The site on this 2Fe-2S iron-sulfur cluster-binding protein from Planktothrix posed a mixed chemical problem. Loops rich in serine, cysteine and glycine offered backbone groups but little side-chain bulk to grip, while a neighboring helix carried charged residues.

Target sequence: MDLTSSDSEINSQNNTPEIPVKTATIVFAKSGKTITCTENELILDVAEREGIPIPSSCRSGNCGTCQQKLIEGQIQYNNNPDAAKDLEPGMILTCSAQAINTVVIDA

Starting antibody Fv: VH: EVQLVESGGGLVQPGGSLRLSCSASGFDLSKYFMHWVRQVPGKGLVWISFTHPGGSGAAYADSVRGRFIISRDNAKNTLYLEMNNLRGEDTAVYYCARLYLTRLDWGQGTLVTVSS VL: DIQLTQSPDSLAVSLGERATINCKSSQSLTFSYNEQNFLNWYQQRPGQPPRLLIHWGSKRASGVPDRFSGSGFGTDFTLTITSLQAEDVAIYYCQQSLDDRPTFGQGTKLEIK

Here is the predicted structure of the unmutated complex.
């Protein structure tokens, strides 16, 4: 989902510039869906709004319920969860992960 | 090293109260689901309560709801279980546990005996 | 609540032989096409707290010997202990991790015959 910041500039009278948010693409390989979003959105939030089933609980990462396999691409964590260092290879915490450019998730 | 050390167990009369403590080290307790699980001697493990990461929210097994209160003091890195109106069936070893990557890390347990 | 039932309640197995413990869940613990299994196995030796043996249905925890293995899918899970050793005398519990409120099987006592 794109932010509407550019649309609001068309109708805005204020002098505060908005900082553009880079777009990202998430491919949910098992669901067969490709979603355009922003790099500041959490992968779990994108999945939920698009009806892609991913389990969740704490939403801060450390409980590990939201783990999914990252097939391709790179992510960053918005809150640096303690649990990220102990994940099995290839796993990410979708409740804390933001996509960089294009990622492919085995979900 | 992650460690959980329970204390505060002991002998108490029916209807009495007791507060258990669980001192955590090696991690920031405020970031995790923290649980109490009990075990009647010679019986199985039974979950009784958790508190949510970030400190807002708790859940209880039906057998203890309204009598037990889970809480935490993040400044002391300590989890508590306040047990009120104790009954004979509350006699058990009480374990503190941390939820980490879908698994539980256990303390050593503290024995509570409710007896006349 | 998700209910877990273990079988048998107890078993006795000769040293060096195989022990098999089953755990059945009231609902599936396997999530979608990624086949994540939200089931753990714990060992509890006399006088000790539970110790994690298997997580994700089949992954051995650090320091757990190769003779311990887990398998299963959906509602049916199995812990297998091969080449049984005297130190394996314990009670074994399955535990589901799908729900915020963990639940446990009733336990299986393993003894040496």
């Amino acid at each position: 989902m794109d932010l509407t910041s550019s649309d609001s500039e068309i109708n805005s009278q204020n002098n505060t510039p908005e900082i553009p948010v880079k777009t990202a693409t998430i491919v949910f390989a098992k669901s067969g869906k490709t979603i355009t979003c922003t790099e500041n959105e959490l992968i779990l939030d994108v999945a939920e709004r698009e009806g892609i089933p991913i389990p969740s609980s704490c939403r801060s990462g450390n409980c590990g319920t939201c783990q999914q396999k990252l097939i391709e691409g790179q992510i960053q964590y918005n809150n640096n969860p303690d649990a990220a260092k102990d994940l099995e290879p290839g796993m990410i915490l979708t409740c804390s992960a933001q996509a960089i450019n294009t990622v492919v998730i085995d979900a | 090293e992650v460690q959980l050390v329970e204390s505060g167990g002991g002998l108490v009369q029916p209807g009495g109260s007791l507060r258990l403590s669980c001192s955590a080290s090696g991690f920031d307790l405020s970031k995790y689901f923290m649980h109490w699980v009990r075990q009647v001697p010679g019986k199985g493990l039974v979950w009784i309560s958790f508190t949510h990461p970030g400190g807002s929210g708790a859940a209880y097994a039906d057998s203890v709801r309204g009598r037990f209160i889970i809480s935490r003091d993040n400044a002391k890195n300590t989890l508590y279980l306040e047990m009120n109106n104790l009954r004979g069936e509350d006699t058990a070893v009480y374990y503190c546990a941390r939820l980490y990557l879908t698994r539980l890390d256990w303390g050593q347990g503290t024995l509570v005996t409710v007896s006349s | 609540d998700i209910q877990l039932t273990q079988s048998p309640d107890s078993l006795a197995v000769s040293l060096g032989e195989r022990a098999t413990i089953n755990c059945k869940s009231s609902q599936s613990l396997t999530f979608s096409y990624n086949e994540q299994n939200f089931l753990n196995w714990y060992q509890q030796r006399p006088g000790q707290p539970p110790r994690l043996l298997i997580h994700w249905g089949s992954k051995r925890a650090s320091g757990v010997p190769d003779r311990f293995s887990g398998s299963g899918f959906g509602t049916d899970f199995t812990l297998t202990i091969t080449s049984l050793q005297a130190e394996d005398v314990a009670i074994y519990y399955c535990q589901q991790s799908l729900d915020d409120r963990p639940t446990f099987g009733q336990g299986t006592k393993l003894e040496i015959k």

All structures and effects on binding were computed, and none was measured. Binder residues carry the prefix H: (heavy chain) or L: (light chain), and target residues have none. Numbering is sequential along each chain and follows no antibody scheme. Each variant was compared with the reference, the best design up to that point.

## Variant 1: H:K31V

Introduced into the starting design, H:K31V produced no net change in predicted binding and was not kept. This CDR-H1 position exchanged a salt bridge with D82 for a backbone hydrogen bond to N62. New packing of H:F33 against C63 and L:Y33 against S31 may have helped offset the lost charge pair.

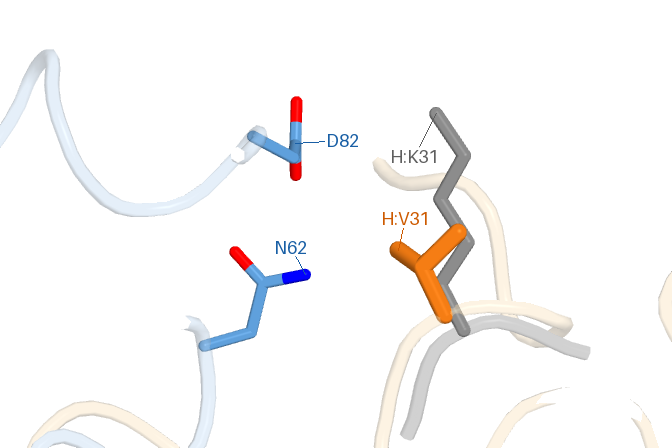
H:K31V near N62 and D82, with the old side chain gray, the new one orange and target residues blue. In every panel, a dashed line is a polar contact in that particular model; some don't hold up in repeat predictions, and the text doesn't count them.

## Variant 2: H:L101F

The predicted effect of H:L101F was a large decrease in binding, and leucine stayed. In CDR-H3, it had formed backbone-to-backbone hydrogen bonds with N62 and C63 while resting against A83 and D86. The variant could not be placed reliably, suggesting that an aromatic ring did not fit there.

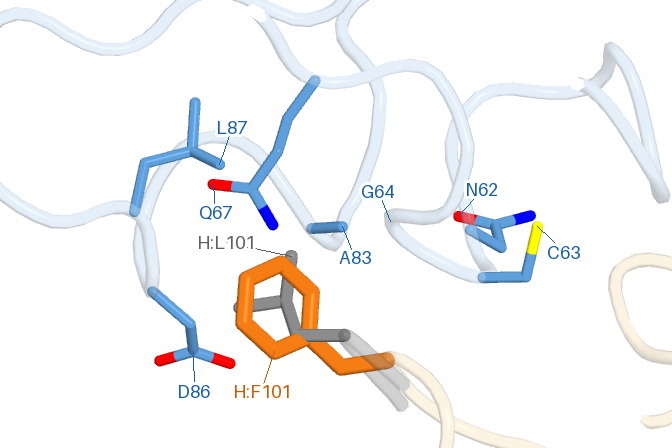
H:L101F with N62, C63, A83 and D86.

## Variant 3: L:D100S

Placed in the reference, L:D100S seemed inconsequential for modelled binding and was set aside. Aspartate and serine alike only grazed S57 from CDR-L3. Added packing elsewhere, on S57, C58 and E88, brought no evident benefit.

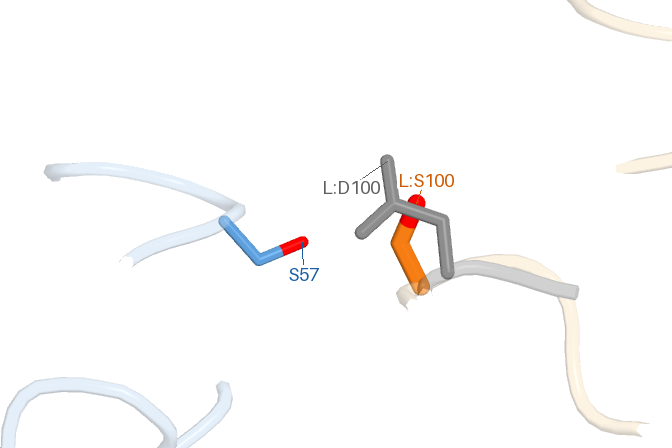
L:D100S beside S57.

## Variant 4: H:L99F

H:L99F produced no net change in computed binding and was not adopted. Both side chains lay against C63, so this CDR-H3 position apparently tolerated extra hydrophobic bulk without profiting from it.

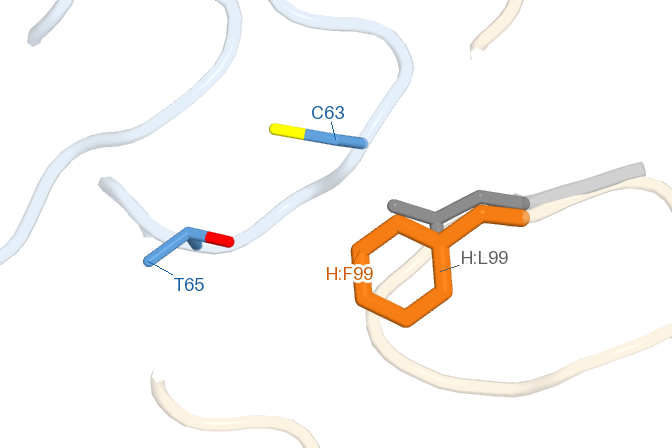
H:L99F near C63 and T65.

## Variant 5: H:T102I

For H:T102I, the prediction was an increase in binding, and the variant became the reference. Like threonine, isoleucine in CDR-H3 formed a backbone-to-backbone hydrogen bond with C63 and packed against G64. These unchanged contacts did not explain the gain, although a nonpolar side chain with the same β-branching might be easier to bury.

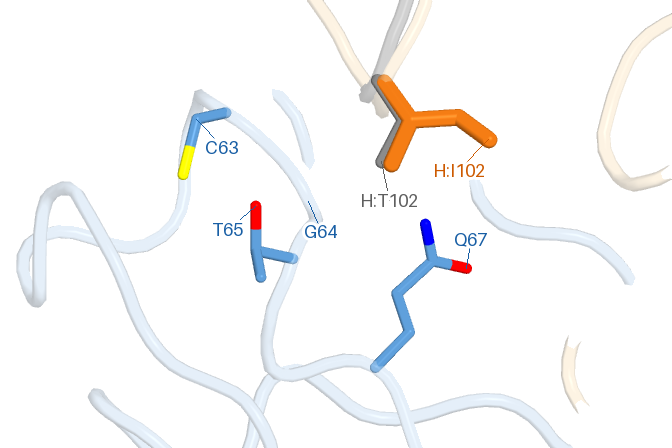
H:T102I with C63, G64, T65 and Q67.

## Variant 6: H:F33T

H:F33T appeared favorable to predicted binding and was carried forward. The CDR-H1 phenylalanine had packed against S57 and C58, whereas threonine scarcely reached C58. Backbone hydrogen bonds formed from H:K31 to N62 and from L:Y33 to K30, and L:F31 met Q68, although H:I102 left G64. Removing the ring may have let the surrounding loops settle more favorably.

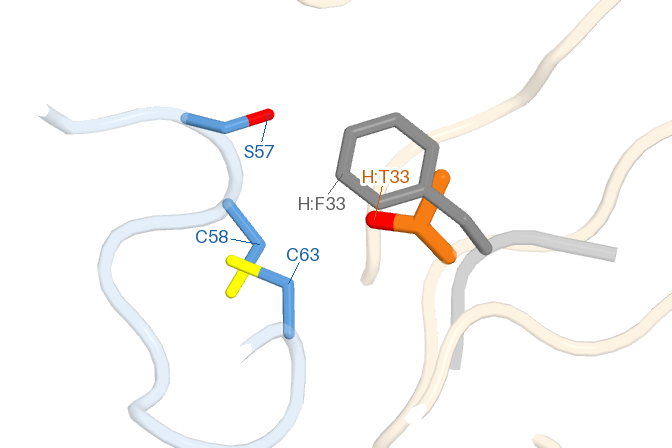
H:F33T near S57, C58 and C63.

## Variant 7: L:D100S/L:P102L

Introduced together, L:D100S/L:P102L produced a gain in modelled binding, and both CDR-L3 replacements were kept. Serine preserved the hydrogen bond that aspartate now made to S57, while neither residue at L:102 contacted the target consistently. Elsewhere, L:N34 gained a hydrogen bond to the D106 backbone. Because L:D100S had been neutral earlier, a change in loop shape on losing proline was plausible, but L:P102L was never tested alone.

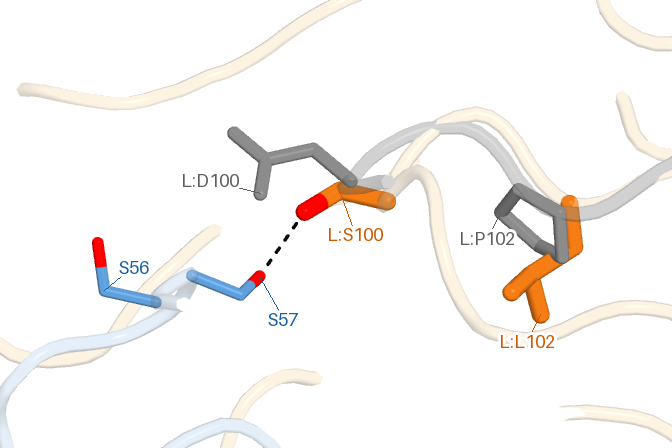
L:D100S/L:P102L with target residues S56 and S57.

## Variant 8: H:Y32H/L:Q36N

The computed change in binding for H:Y32H/L:Q36N was negligible, and the reference stood. Histidine reproduced tyrosine's packing against N62 and D82 and its hydrogen bond to D82. In CDR-L1, the shorter asparagine lost glutamine's hydrogen bonds to Q68 and the Q67 backbone. The links from L:N34 to D106 and L:K59 to E88 also disappeared, perhaps balanced in part by L:W56 settling against Q67.

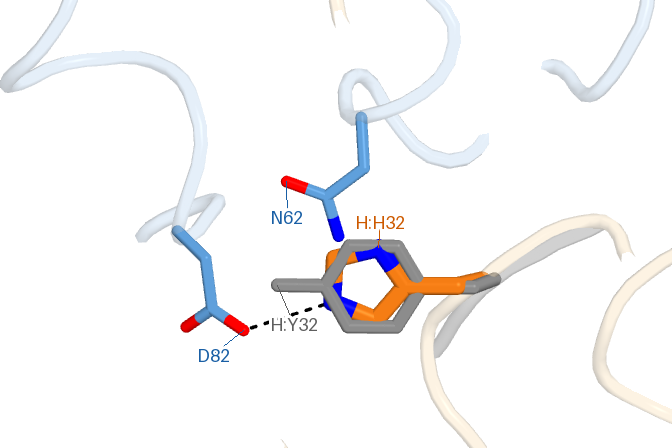
H:Y32H beside N62 and D82.

## Variant 9: H:Y100R

H:Y100R seemed to matter little for predicted binding and was not retained. Arginine kept this CDR-H3 position against A83 and D86 and turned a hydrogen bond with D86 into a salt bridge. That benefit was probably cancelled by the nearby positive charge of K85 and by the loss of D82 contacts, both here and at H:Y32.

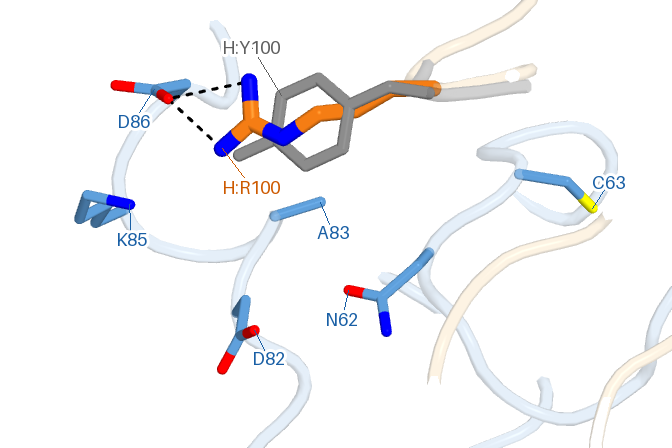
H:Y100R with D82, A83, K85 and D86.

## Variant 10: H:P53R/H:Y100R

In the reference, H:P53R/H:Y100R produced a large loss in computed binding, and the pair was discarded. In CDR-H2, H:R53 kept proline's packing against S60 and added a hydrogen bond to its backbone. H:R100 bridged to D86 but lacked tyrosine's packing on the helix, and the backbone bonds from H:K31 to N62 and L:Y33 to K30 were lost. Since H:Y100R alone was neutral, the likely cause was H:P53R or the combination, possibly through losing proline's restraint on the loop.

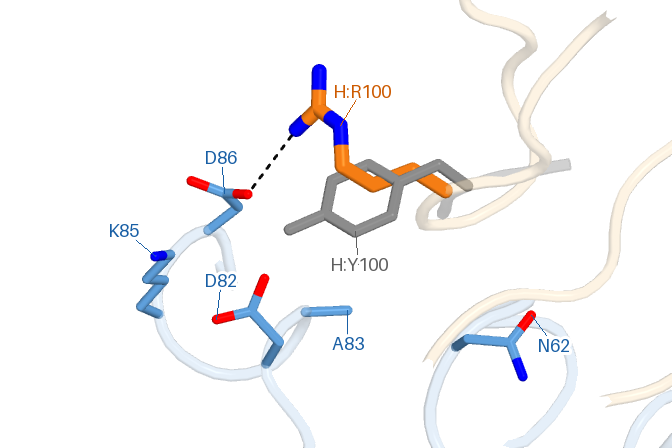
H:Y100R near N62, D82, A83, K85 and D86.

## Variant 11: H:H52L/H:L101I

The prediction for H:H52L/H:L101I was a steep decrease in binding, so neither was kept. The CDR-H2 histidine had rested against C58, which leucine only brushed, and L:N34 lost its bond to D106. H:I101 retained the backbone bonds to N62 and C63 and the packing against A83 and D86. Either poorer packing at H:52 or strain from β-branching at H:101 could have contributed.

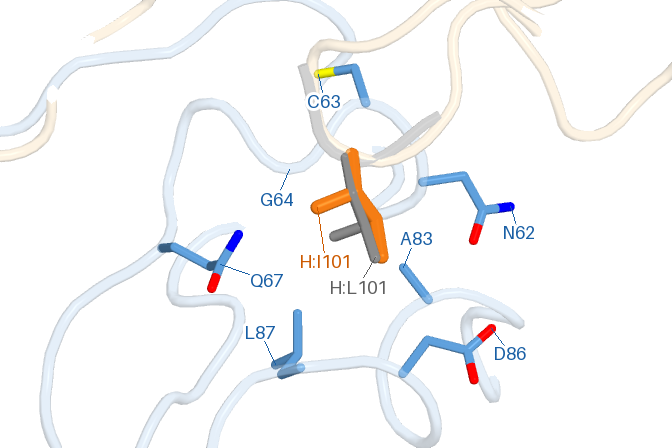
H:L101I with N62, C63, A83 and D86.

## Variant 12: H:L101A/L:K59E

H:L101A/L:K59E appeared strongly unfavorable to modelled binding and was dropped. No dependable bound arrangement emerged, so only the former contacts could be interpreted. Alanine removed most of the side chain that had met A83 and D86, while glutamate put a like charge where the CDR-L2 lysine had paired with E88. Either could have disrupted the interface.

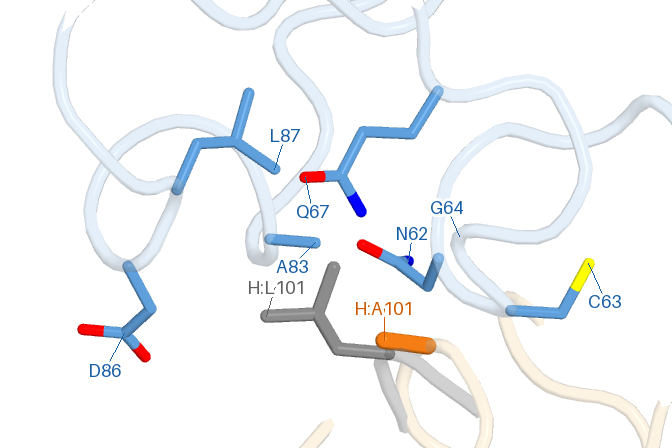
H:L101A laid onto the earlier design's pose, near N62, C63, A83 and D86.

## Variant 13: H:S56N/L:F31N

Introduced into the reference, H:S56N/L:F31N produced a gain in predicted binding, and both were adopted. In CDR-H2, H:N56 hydrogen-bonded to the C58 backbone, where the shorter serine had made no lasting contact. In CDR-L1, L:N31 kept P55 but gave up P53, I54 and Q68, and L:Y33 took over the packing against I54 and Q68. L:N34 lost its bonds to Q68 and D106 and displaced L:Q36 as partner of the Q67 backbone. The new C58 bond, the rearranged loop or both may have supplied the gain.

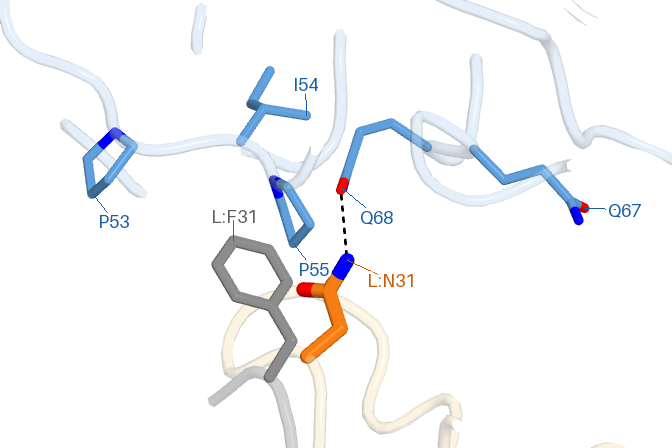
L:F31N with P53, I54, P55, Q67 and Q68.

## Variant 14: H:L101I/L:Y33H

The computed result of H:L101I/L:Y33H was a large decrease in binding, leaving the reference unchanged. Isoleucine again preserved leucine's contacts. L:H33 kept the backbone bond to K30 and the packing against P53 and A107, but no longer packed against K30, I54 or Q68. The L:K59 salt bridge to E88 also broke. The smaller ring may have covered too little surface, although H:L101I was suspect too, being shared with variant 11.

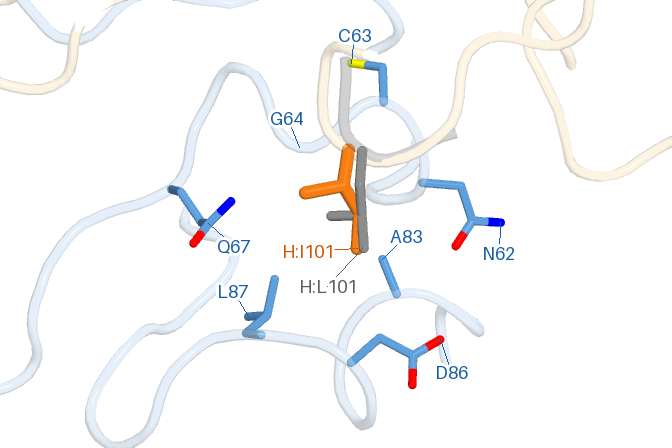
H:L101I near N62, C63, G64, A83 and D86.

## Variant 15: H:K31H/H:N56E

Placed in the reference, H:K31H/H:N56E seemed unfavorable to predicted binding and was not kept. Histidine made backbone hydrogen bonds to S60 and N62 but lacked lysine's salt bridge with D82 and its bond to the N80 backbone. Glutamate lost asparagine's bond to C58. Since H:K31V had surrendered the salt bridge without net cost in an earlier background, H:N56E may have mattered more, but neither replacement was isolated.

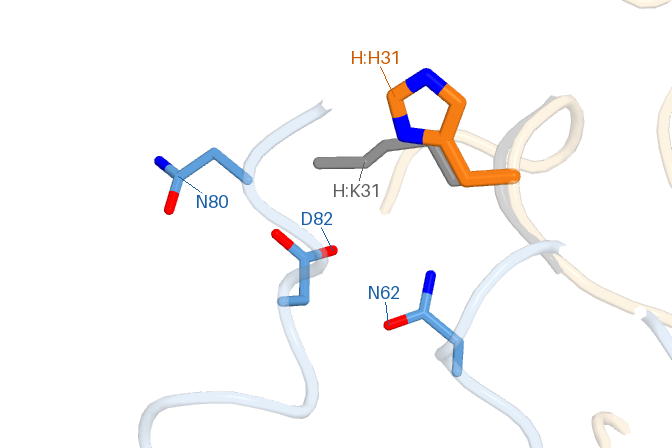
H:K31H with N62, N80 and D82.

## The best design and the target's preferences

Variant 13 was the best overall, with a confidently modelled interface and far better predicted binding than the start. It carried H:F33T/H:S56N/H:T102I and L:F31N/L:D100S/L:P102L.

Final sequence: VH: EVQLVESGGGLVQPGGSLRLSCSASGFDLSKYTMHWVRQVPGKGLVWISFTHPGGNGAAYADSVRGRFIISRDNAKNTLYLEMNNLRGEDTAVYYCARLYLIRLDWGQGTLVTVSS VL: DIQLTQSPDSLAVSLGERATINCKSSQSLTNSYNEQNFLNWYQQRPGQPPRLLIHWGSKRASGVPDRFSGSGFGTDFTLTITSLQAEDVAIYYCQQSLDSRLTFGQGTKLEIK

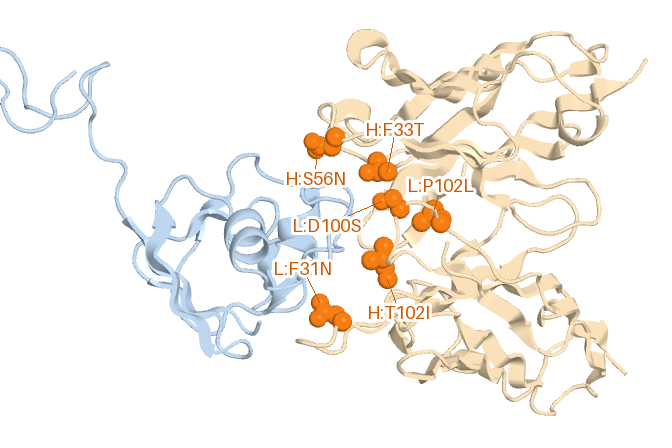
The final complex, with the target pale blue, the binder pale orange and side chains that differ from the start as orange spheres.

The predictions favored an interface built around CDR-H3, with its backbone paired to N62 and C63 and with H:Y100 and H:L101 against A83 and D86. Leucine was preferred at H:101 and isoleucine at H:102, while H:99 accepted leucine or phenylalanine. Around this core, lysines at H:31 and L:59 met the acidic D82 and E88, and a hydrogen-bonding ring at H:32 also engaged D82. Near S57 and C58, the favored combination was a small H:T33 with the polar H:H52, H:N56 and L:S100, accompanied by L:L102. In CDR-L1, it was a compact L:N31 beside a broadly packing L:Y33.

The predictions argued against phenylalanine at H:101, and every other variant altered there also fared far worse, though always with a second replacement. Arginine at H:53, leucine at H:52, histidine at L:33 and glutamate at H:56 or L:59 were likewise disfavored only within pairs. A salt bridge to D86 brought no predicted advantage when it placed positive charge beside K85 and cost contacts with D82.